Researcher: The target is a helicase from Streptomycetaceae, possibly just one domain of it: MRADRWTLTLAAAASREREGHLTVPRKHVEVVEHGGEAHEVKLGVARANARQRRATLAPERLDALTALGMRW

The starting binder is a nanobody: EVQLVESGGGTVQPGGSLRLSCEVSGTISGIIAMGWDRQAPGKQRELVATIISDIPTVYADSVKGRFAISRDKDKNTVYLEMNNLKPEDTAVYYCDVFRPSPSKGYYVTSWGQGTQVTVSS

Predicted structure:
Amino acid sequence: MRADRWTLTLAAAASREREGHLTVPRKHVEVVEHGGEAHEVKLGVARANARQRRATLAPERLDALTALGMRW
Amino acid sequence: EVQLVESGGGTVQPGGSLRLSCEVSGTISGIIAMGWDRQAPGKQRELVATIISDIPTVYADSVKGRFAISRDKDKNTVYLEMNNLKPEDTAVYYCDVFRPSPSKGYYVTSWGQGTQVTVSS
Repeated sequence: MRADRWTLTLAAAASREREGHLTVPRKHVEVVEHGGEAHEVKLGVARANARQRRATLAPERLDALTALGMRW
Repeated sequence: EVQLVESGGGTVQPGGSLRLSCEVSGTISGIIAMGWDRQAPGKQRELVATIISDIPTVYADSVKGRFAISRDKDKNTVYLEMNNLKPEDTAVYYCDVFRPSPSKGYYVTSWGQGTQVTVSS
């Protein structure tokens, strides 16, 4: 049921592993395969939205994004 | 390509415990996440627990406090300790890894054949 949350987290991890950081352009799309399907994750938009809505994020999601290199 | 071999499944009574193991071999360079999914009859496959590099271990809300994922740093082996098992934990449990796919040019999950866990009174 939480495929979107985990798909986003996996996309962030893939981008960080490849680039060494999570500072991506707003238009950045990261493709990952999860659950046997390819997902075009709009990681740049998701990053911007997460920063805008920081106070409403679950603590675990905030910690995960911070560890992956999110700058708040 | 990677090979995943799950073991440790079985049938237990409610309140019981099981330990699942997954041995990962083959081209293991570049794996950035290892974990477990499960699929119960008639339900969608769902995340159970995942170890992702450099972040706290991630658990599904339904298993927090009862399941513990761990890995052997000397081998690419991941474990799932399942305690206080409930009938709703009945499912096929899949070990998975998240890795680059040179042929596709993006990261993919790969998983094994699964191991059955049945919790029945």

Where does it sit?

Modeller: Across target helices bearing Trp6 to Arg18 and Ala64 to Leu68, and along a strand from Glu30 to His34. The binder's CDR1 and CDR2 loops meet the helices, while CDR3 reaches the strand. Numbering is sequential along each chain, not an antibody scheme. All structures and binding effects here are computed, not measured, and may be mistaken. Each mutant is compared with the reference, the best design so far.

Researcher: What about T50S with P56V, in CDR2?

Modeller: Thr50 has no lasting contact, and Pro56 only grazes target Asp63 and Ala67. The modelled interface improves, making this the reference. Ser50 lies against target Trp6, and Val56 against Ala64 and Leu68. Valine plausibly suits that hydrophobic patch, though either change could be responsible.

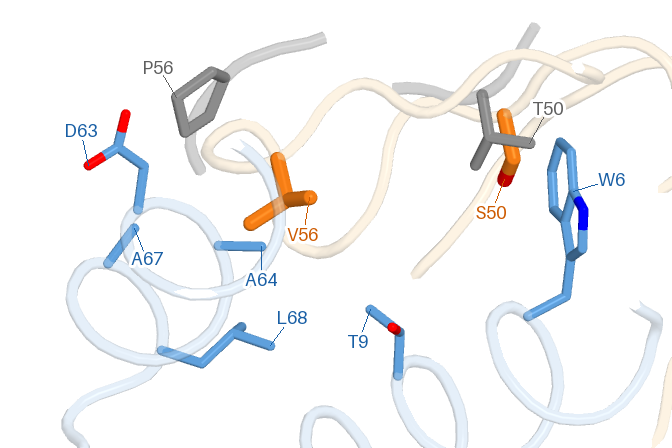
P56V and T50S near target Trp6, Ala64 and Leu68, with old side chains gray, new ones orange and target residues blue. Only one of the repeated predictions is pictured each time, with dashes for its possible hydrogen bonds; the discussion ignores those that don't recur across predictions.

Researcher: And I55Y with Y59F?

Modeller: Ile55 rests on target Ala67, while Tyr59 just brushes Met1. The mutant scores level with the reference, which stays. Tyr55 adds hydrogen bonds to target Arg16 and the Ala67 backbone, and Phe59 makes no steady contact. Those bonds may merely replace bonds to water.

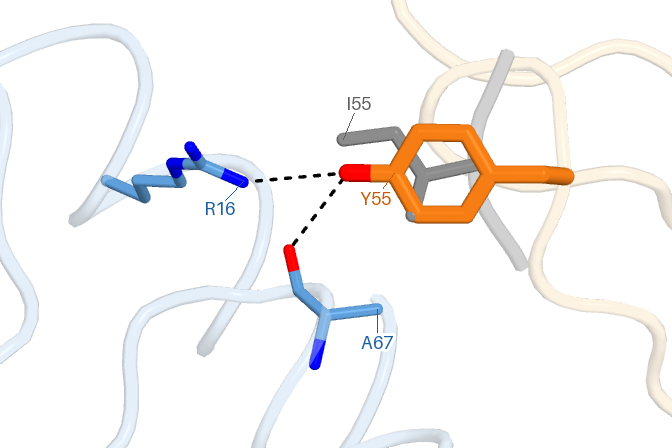
I55Y with target Arg16 and Ala67.

Researcher: How do P100Y and Y107V fare in CDR3?

Modeller: Pro100 has no stable partner. Tyr107 touches target Ala14 and pairs backbone to backbone with Glu33. Predicted affinity rises, and both changes are kept. Tyr100 lies on target Glu17 and Arg18. Val107 packs against Val32 and extends the backbone pairing to Val31, consistent with valine's preference for strands. Binder Ile32 also reaches target Leu10, and binder Phe98 reaches Trp6.

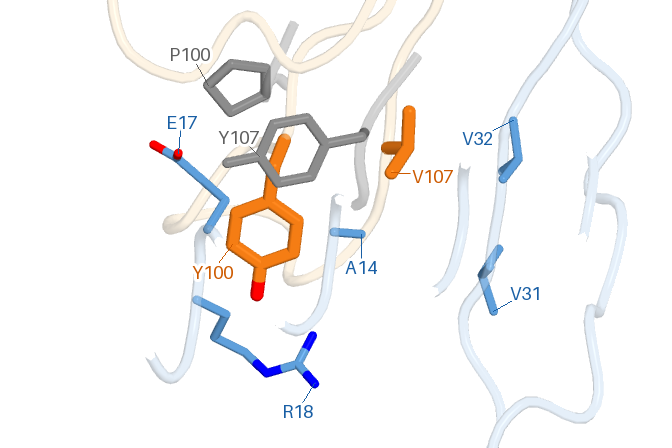
Y107V and P100Y with target Ala14, Glu17, Arg18, Val31 and Val32.

Researcher: What happens with Y100Q and T109L?

Modeller: Tyr100 covers target Glu17 and Arg18. Thr109 touches His34 and bonds to the Glu33 backbone through both its own backbone and its hydroxyl. The modelled interface deteriorates. Gln100 keeps only Arg18, and Leu109 has no hydroxyl to offer. Either loss could matter.

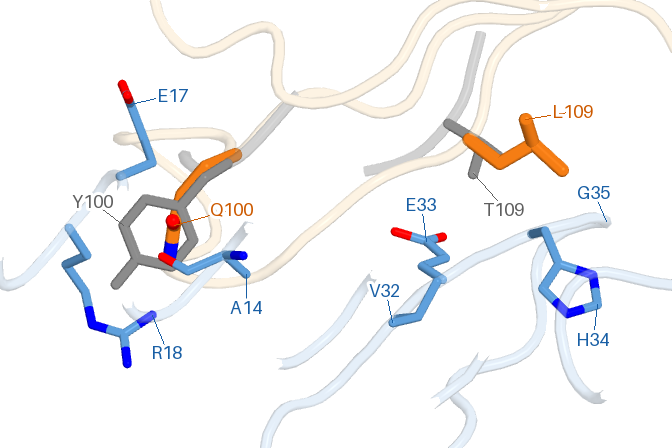
T109L and Y100Q with target Glu17, Arg18, Glu33 and His34.

Researcher: Suppose we pair Y100D with V108K.

Modeller: Tyr100 again starts on target Glu17 and Arg18, and Val108 skims Glu33. This scores far below the reference. Asp100 forms a salt bridge with Arg18 but leaves Glu17, and Lys108 hardly engages Glu33. An exposed salt bridge may be poor payment for a ring, especially with the like charge of Glu17 nearby.

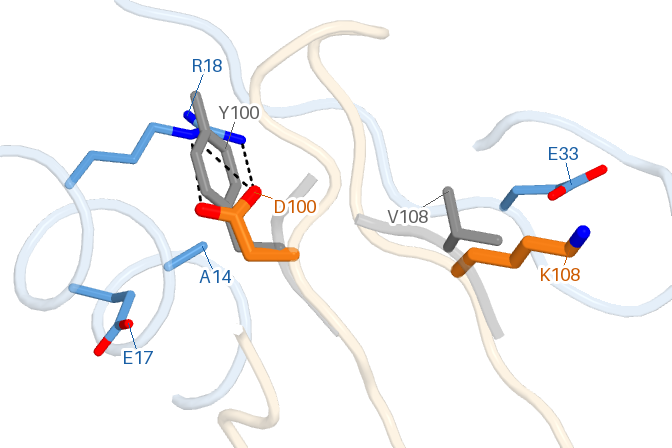
Y100D and V108K with target Glu17, Arg18 and Glu33.

Researcher: What do I55P and Y106L do?

Modeller: Ile55 contacts target Ala67, and Tyr106 spans Val31 and Glu33. Predicted affinity falls. Pro55 loses its hold, and Leu106 retains only Val31. Reduced packing at either position could explain it, and proline may also constrain the loop.

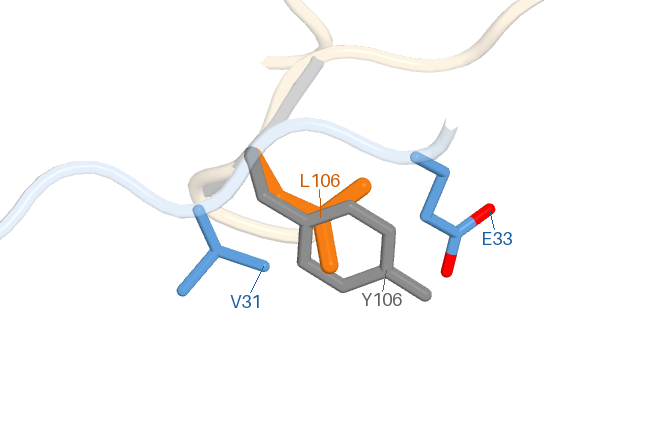
Y106L with target Val31 and Glu33.

Researcher: And Y106R together with V107Y?

Modeller: Tyr106 lies over target Val31 and Glu33, while Val107 pairs with their backbones and touches Val32. The modelled interface deteriorates sharply. Arg106 contacts only Val31, with no salt bridge to Glu33. Tyr107 reaches Ala14 and Glu17 but gives up Val31 and Val32. Binder Ile32 and Phe98 also lose target Leu10 and Trp6, so the bulky ring may shift the binder.

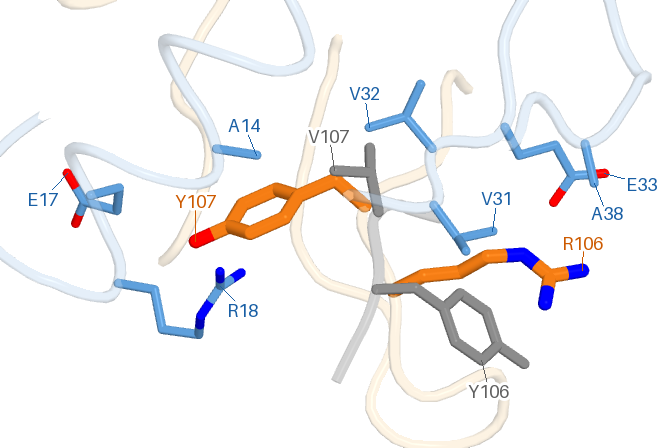
V107Y and Y106R with target Ala14, Glu17, Val31, Val32 and Glu33.

Researcher: How about I55M with Y100E?

Modeller: Ile55 sits on target Ala67, and Tyr100 on Glu17 and Arg18. Predicted affinity falls steeply. Met55 actually touches more, adding Arg16 and Leu68, while Glu100 trades the ring's packing for a salt bridge to Arg18. The resemblance to Asp100 suggests that an acid is unwelcome here, although neither appears alone.

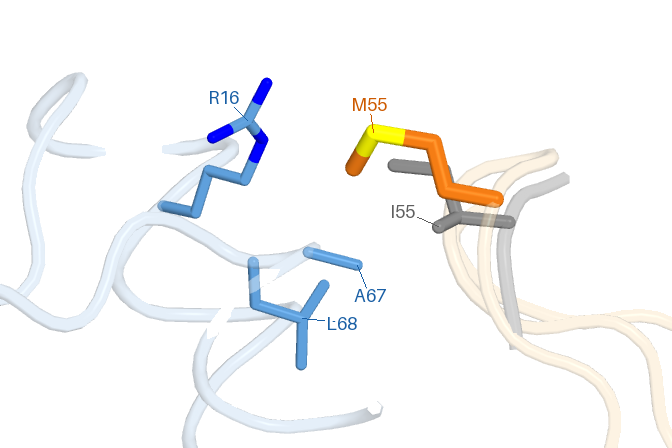
I55M with target Arg16, Ala67 and Leu68.

Researcher: What comes of Y59F and Y106I?

Modeller: Tyr59 has no regular contact, and Tyr106 rests on target Val31 and Glu33. Predicted affinity is essentially unchanged, so the reference stands. Phe59 remains unengaged, and Ile106 keeps both partners, unlike leucine or arginine. Covering them seems to matter more than having a ring.

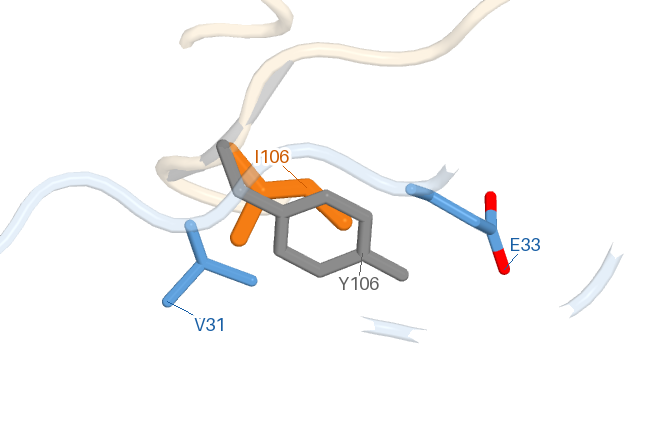
Y106I with target Val31 and Glu33.

Researcher: Take V56P with V107Y.

Modeller: Val56 nestles against target Ala64 and Leu68, and Val107 runs along Val31 to Glu33. The mutant scores below the reference. Pro56 leaves its patch, while Tyr107 again swaps Val31 and Val32 for Ala14 and Glu17. Both restore starting residues, and both probably loosen the fit.

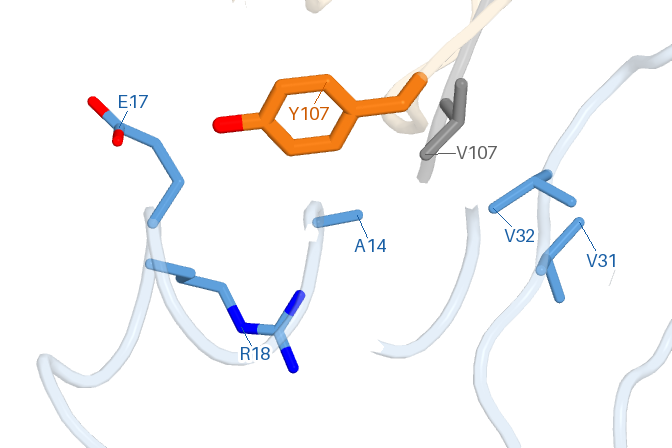
V107Y with target Ala14, Glu17, Val31 and Val32.

Researcher: What about V58Y and P102R?

Modeller: Val58 touches target Trp6, and Pro102 has no persistent contact. This scores above the reference and replaces it. Tyr58 spreads over target Arg5, Trp6 and Thr9, hydrogen bonding to Thr9, Arg61 and the Arg5 backbone. Arg102 bonds to the Glu17 backbone. Both longer side chains seem to reach polar groups their predecessors cannot, so the credit is unresolved.

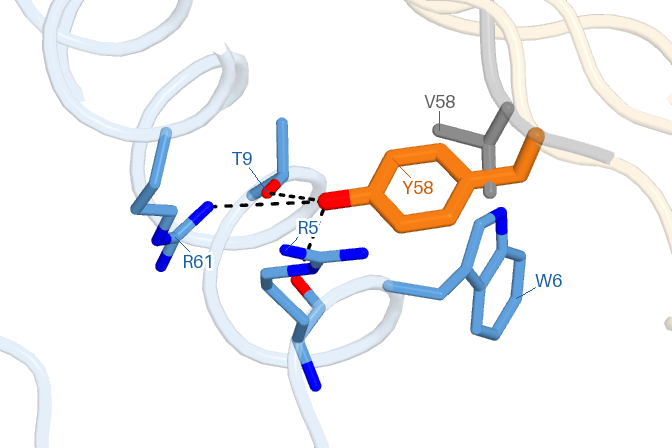
V58Y with target Arg5, Trp6, Thr9 and Arg61.

Researcher: And S50Y with V56I?

Modeller: Ser50 now hydrogen bonds to target Trp6 as well as touching it, and Val56 meets Thr9, Ala64 and Leu68. Predicted affinity falls. Tyr50 finds no steady contact, and Ile56 keeps Ala64 and Leu68 but loses Thr9. Tyrosine may be too large to take serine's place beside the tryptophan.

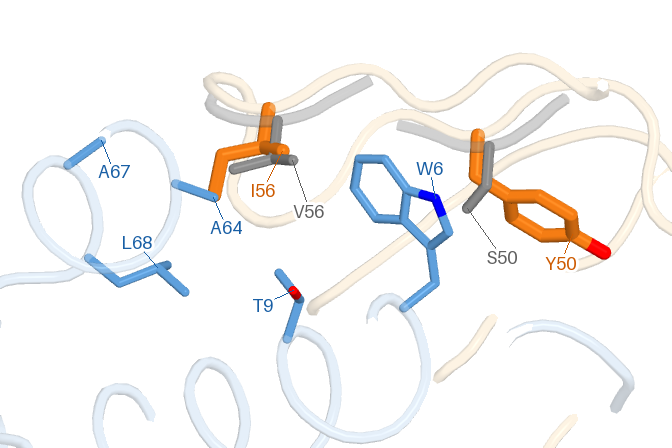
V56I and S50Y with target Trp6, Thr9, Ala64 and Leu68.

Researcher: How does Y58L do alongside V107Y?

Modeller: Tyr58 engages target Arg5, Trp6, Thr9 and Arg61, while Val107 follows the strand. The modelled interface deteriorates. Leu58 touches Trp6 and Thr9 without hydrogen bonding. As in the other mutants restoring Tyr107, the Val31 pairing disappears, along with binder Ile32's contact with Leu10 and Phe98's with Trp6. That recurrence implicates the tyrosine, without clearing Leu58.

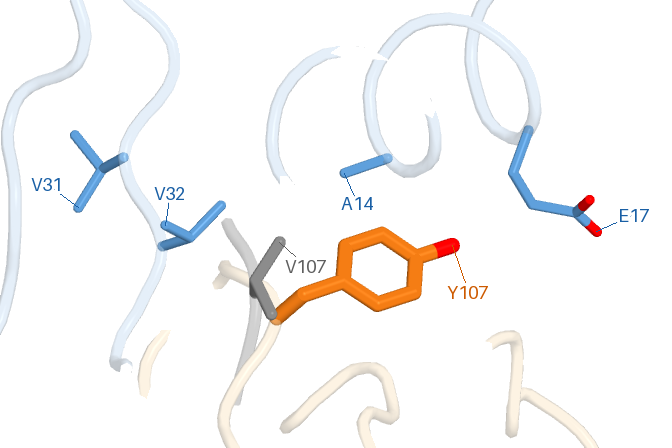
V107Y with target Ala14, Glu17, Val31 and Val32.

Researcher: What follows from I55W and Y100S?

Modeller: Ile55 leans on target Ala67, and Tyr100 on Glu17 and Arg18. The mutant scores far below the reference. Trp55 adds Ala64, but binder Val56 loses target Leu68. Ser100 touches Ala14 and Glu17, leaving Arg18, and binder Arg102 loses its hydrogen bond. Each change may be unsettling a neighbour.

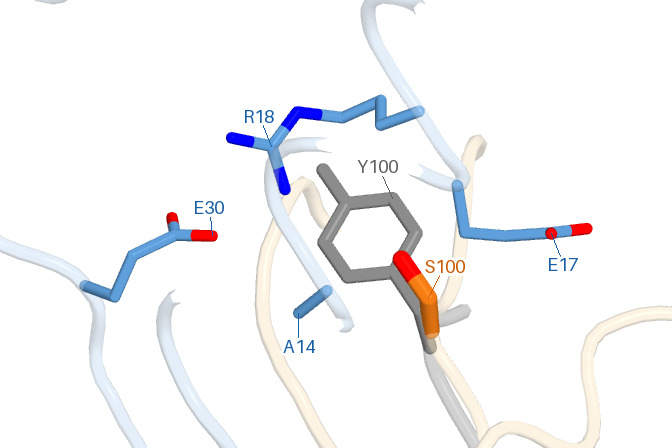
Y100S with target Ala14, Glu17 and Arg18.

Researcher: Consider Y100F with R102K.

Modeller: Tyr100 packs against target Glu17 and Arg18, and Arg102 bonds to the Glu17 backbone. Predicted affinity falls. Phe100 preserves the packing, whereas Lys102 holds no contact. That suggests arginine's reach and hydrogen bonding matter beyond its charge, though the missing tyrosine hydroxyl could contribute.

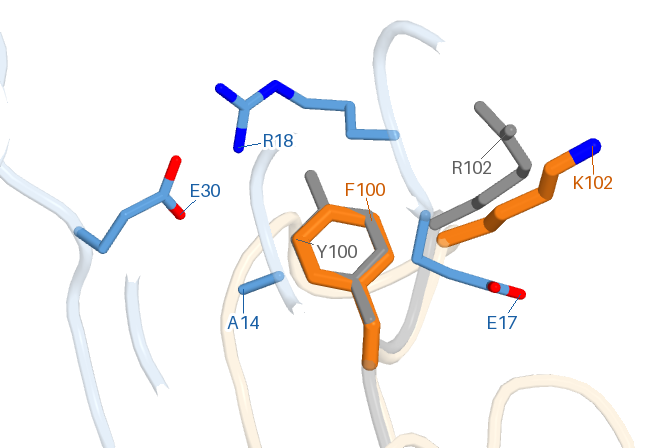
Y100F and R102K with target Glu17 and Arg18.

Researcher: And I52F with T109S?

Modeller: Ile52 contacts target Thr9 and Leu10. Thr109 bonds to the Glu33 backbone and touches His34. The modelled interface improves, giving a new reference. Phe52 adds Trp6, plausibly filling the helix face more fully, and Ser109 preserves threonine's interactions. Binder Asp37 and Asp96 also gain salt bridges to target Arg2.

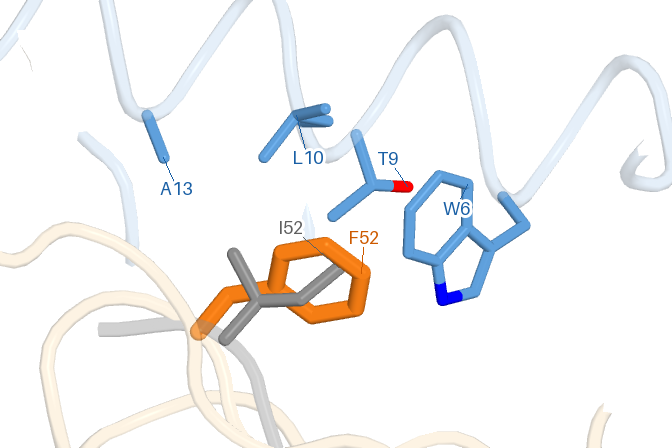
I52F with target Trp6, Thr9, Leu10 and Ala13.

Researcher: What about F52I and Y58V?

Modeller: Phe52 covers target Trp6, Thr9 and Leu10. In this reference, Tyr58 touches only Trp6, so its earlier hydrogen bonds look less dependable. The mutant scores below the reference. Ile52 retains just Thr9, while Val58 still meets Trp6. The lost packing points toward position 52 as the likelier cause.

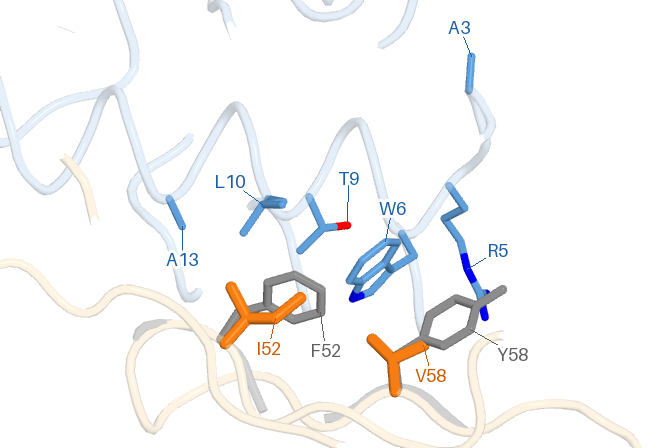
F52I and Y58V with target Trp6, Thr9 and Leu10.

Researcher: And S50G with F52Y?

Modeller: Ser50 bonds to target Trp6, and Phe52 lies across Trp6, Thr9 and Leu10. The modelled interface deteriorates markedly. Gly50 scarcely reaches Trp6. Tyr52 keeps Thr9 but exchanges Trp6 and Leu10 for Ala13 and Leu68, and binder Ile32 loses Leu10 and Ala14. The added hydroxyl may push the ring out of its hydrophobic seat just as serine's bond disappears.

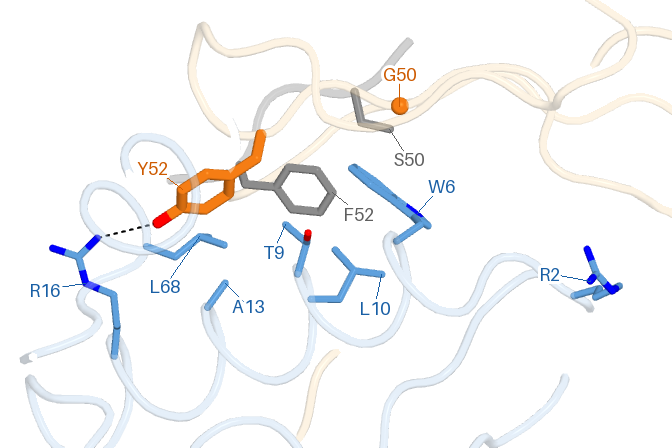
F52Y and S50G with target Trp6, Thr9, Leu10, Ala13 and Leu68.

Researcher: Which design comes out best overall?

Modeller: The one carrying T50S, I52F, P56V, V58Y, P100Y, P102R, Y107V and T109S. It scores far above the start, with a confidently predicted interface: EVQLVESGGGTVQPGGSLRLSCEVSGTISGIIAMGWDRQAPGKQRELVASIFSDIVTYYADSVKGRFAISRDKDKNTVYLEMNNLKPEDTAVYYCDVFRYSRSKGYVVSSWGQGTQVTVSS

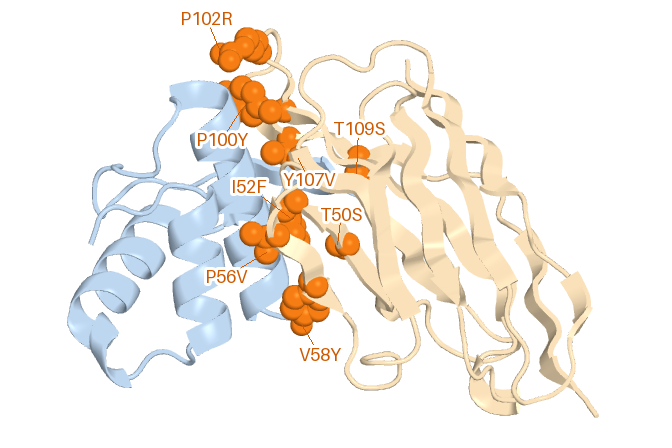
The final complex, with the target pale blue, the binder pale orange and side chains differing from the start as orange spheres.

Researcher: So what does this target want from a binder?

Modeller: The changes come in pairs, so individual preferences are inferences. The predictions favor hydrophobic cover over target Trp6 and Leu10, supplied by binder Phe52, Phe98 and Ile32, with Tyr58 and a small hydrogen-bonding Ser50 beside Trp6. Val56 suits target Ala64 and Leu68, and binder Asp37 and Asp96 complement target Arg2.

Along the target's strand, they favor backbone pairing through a compact valine at binder position 107 and serine or threonine at 109, with tyrosine or isoleucine at 106 covering Val31 and Glu33. Around target Glu17 and Arg18, they favor tyrosine at 100 and arginine at 102.

They argue against acids or smaller polar residues at binder position 100, tyrosine at 50, 52 or 107, glycine at 50, and proline at 55 or 56. No mutant adding contacts at 55 comes out ahead, so extra contacts alone are a poor guide to predicted affinity.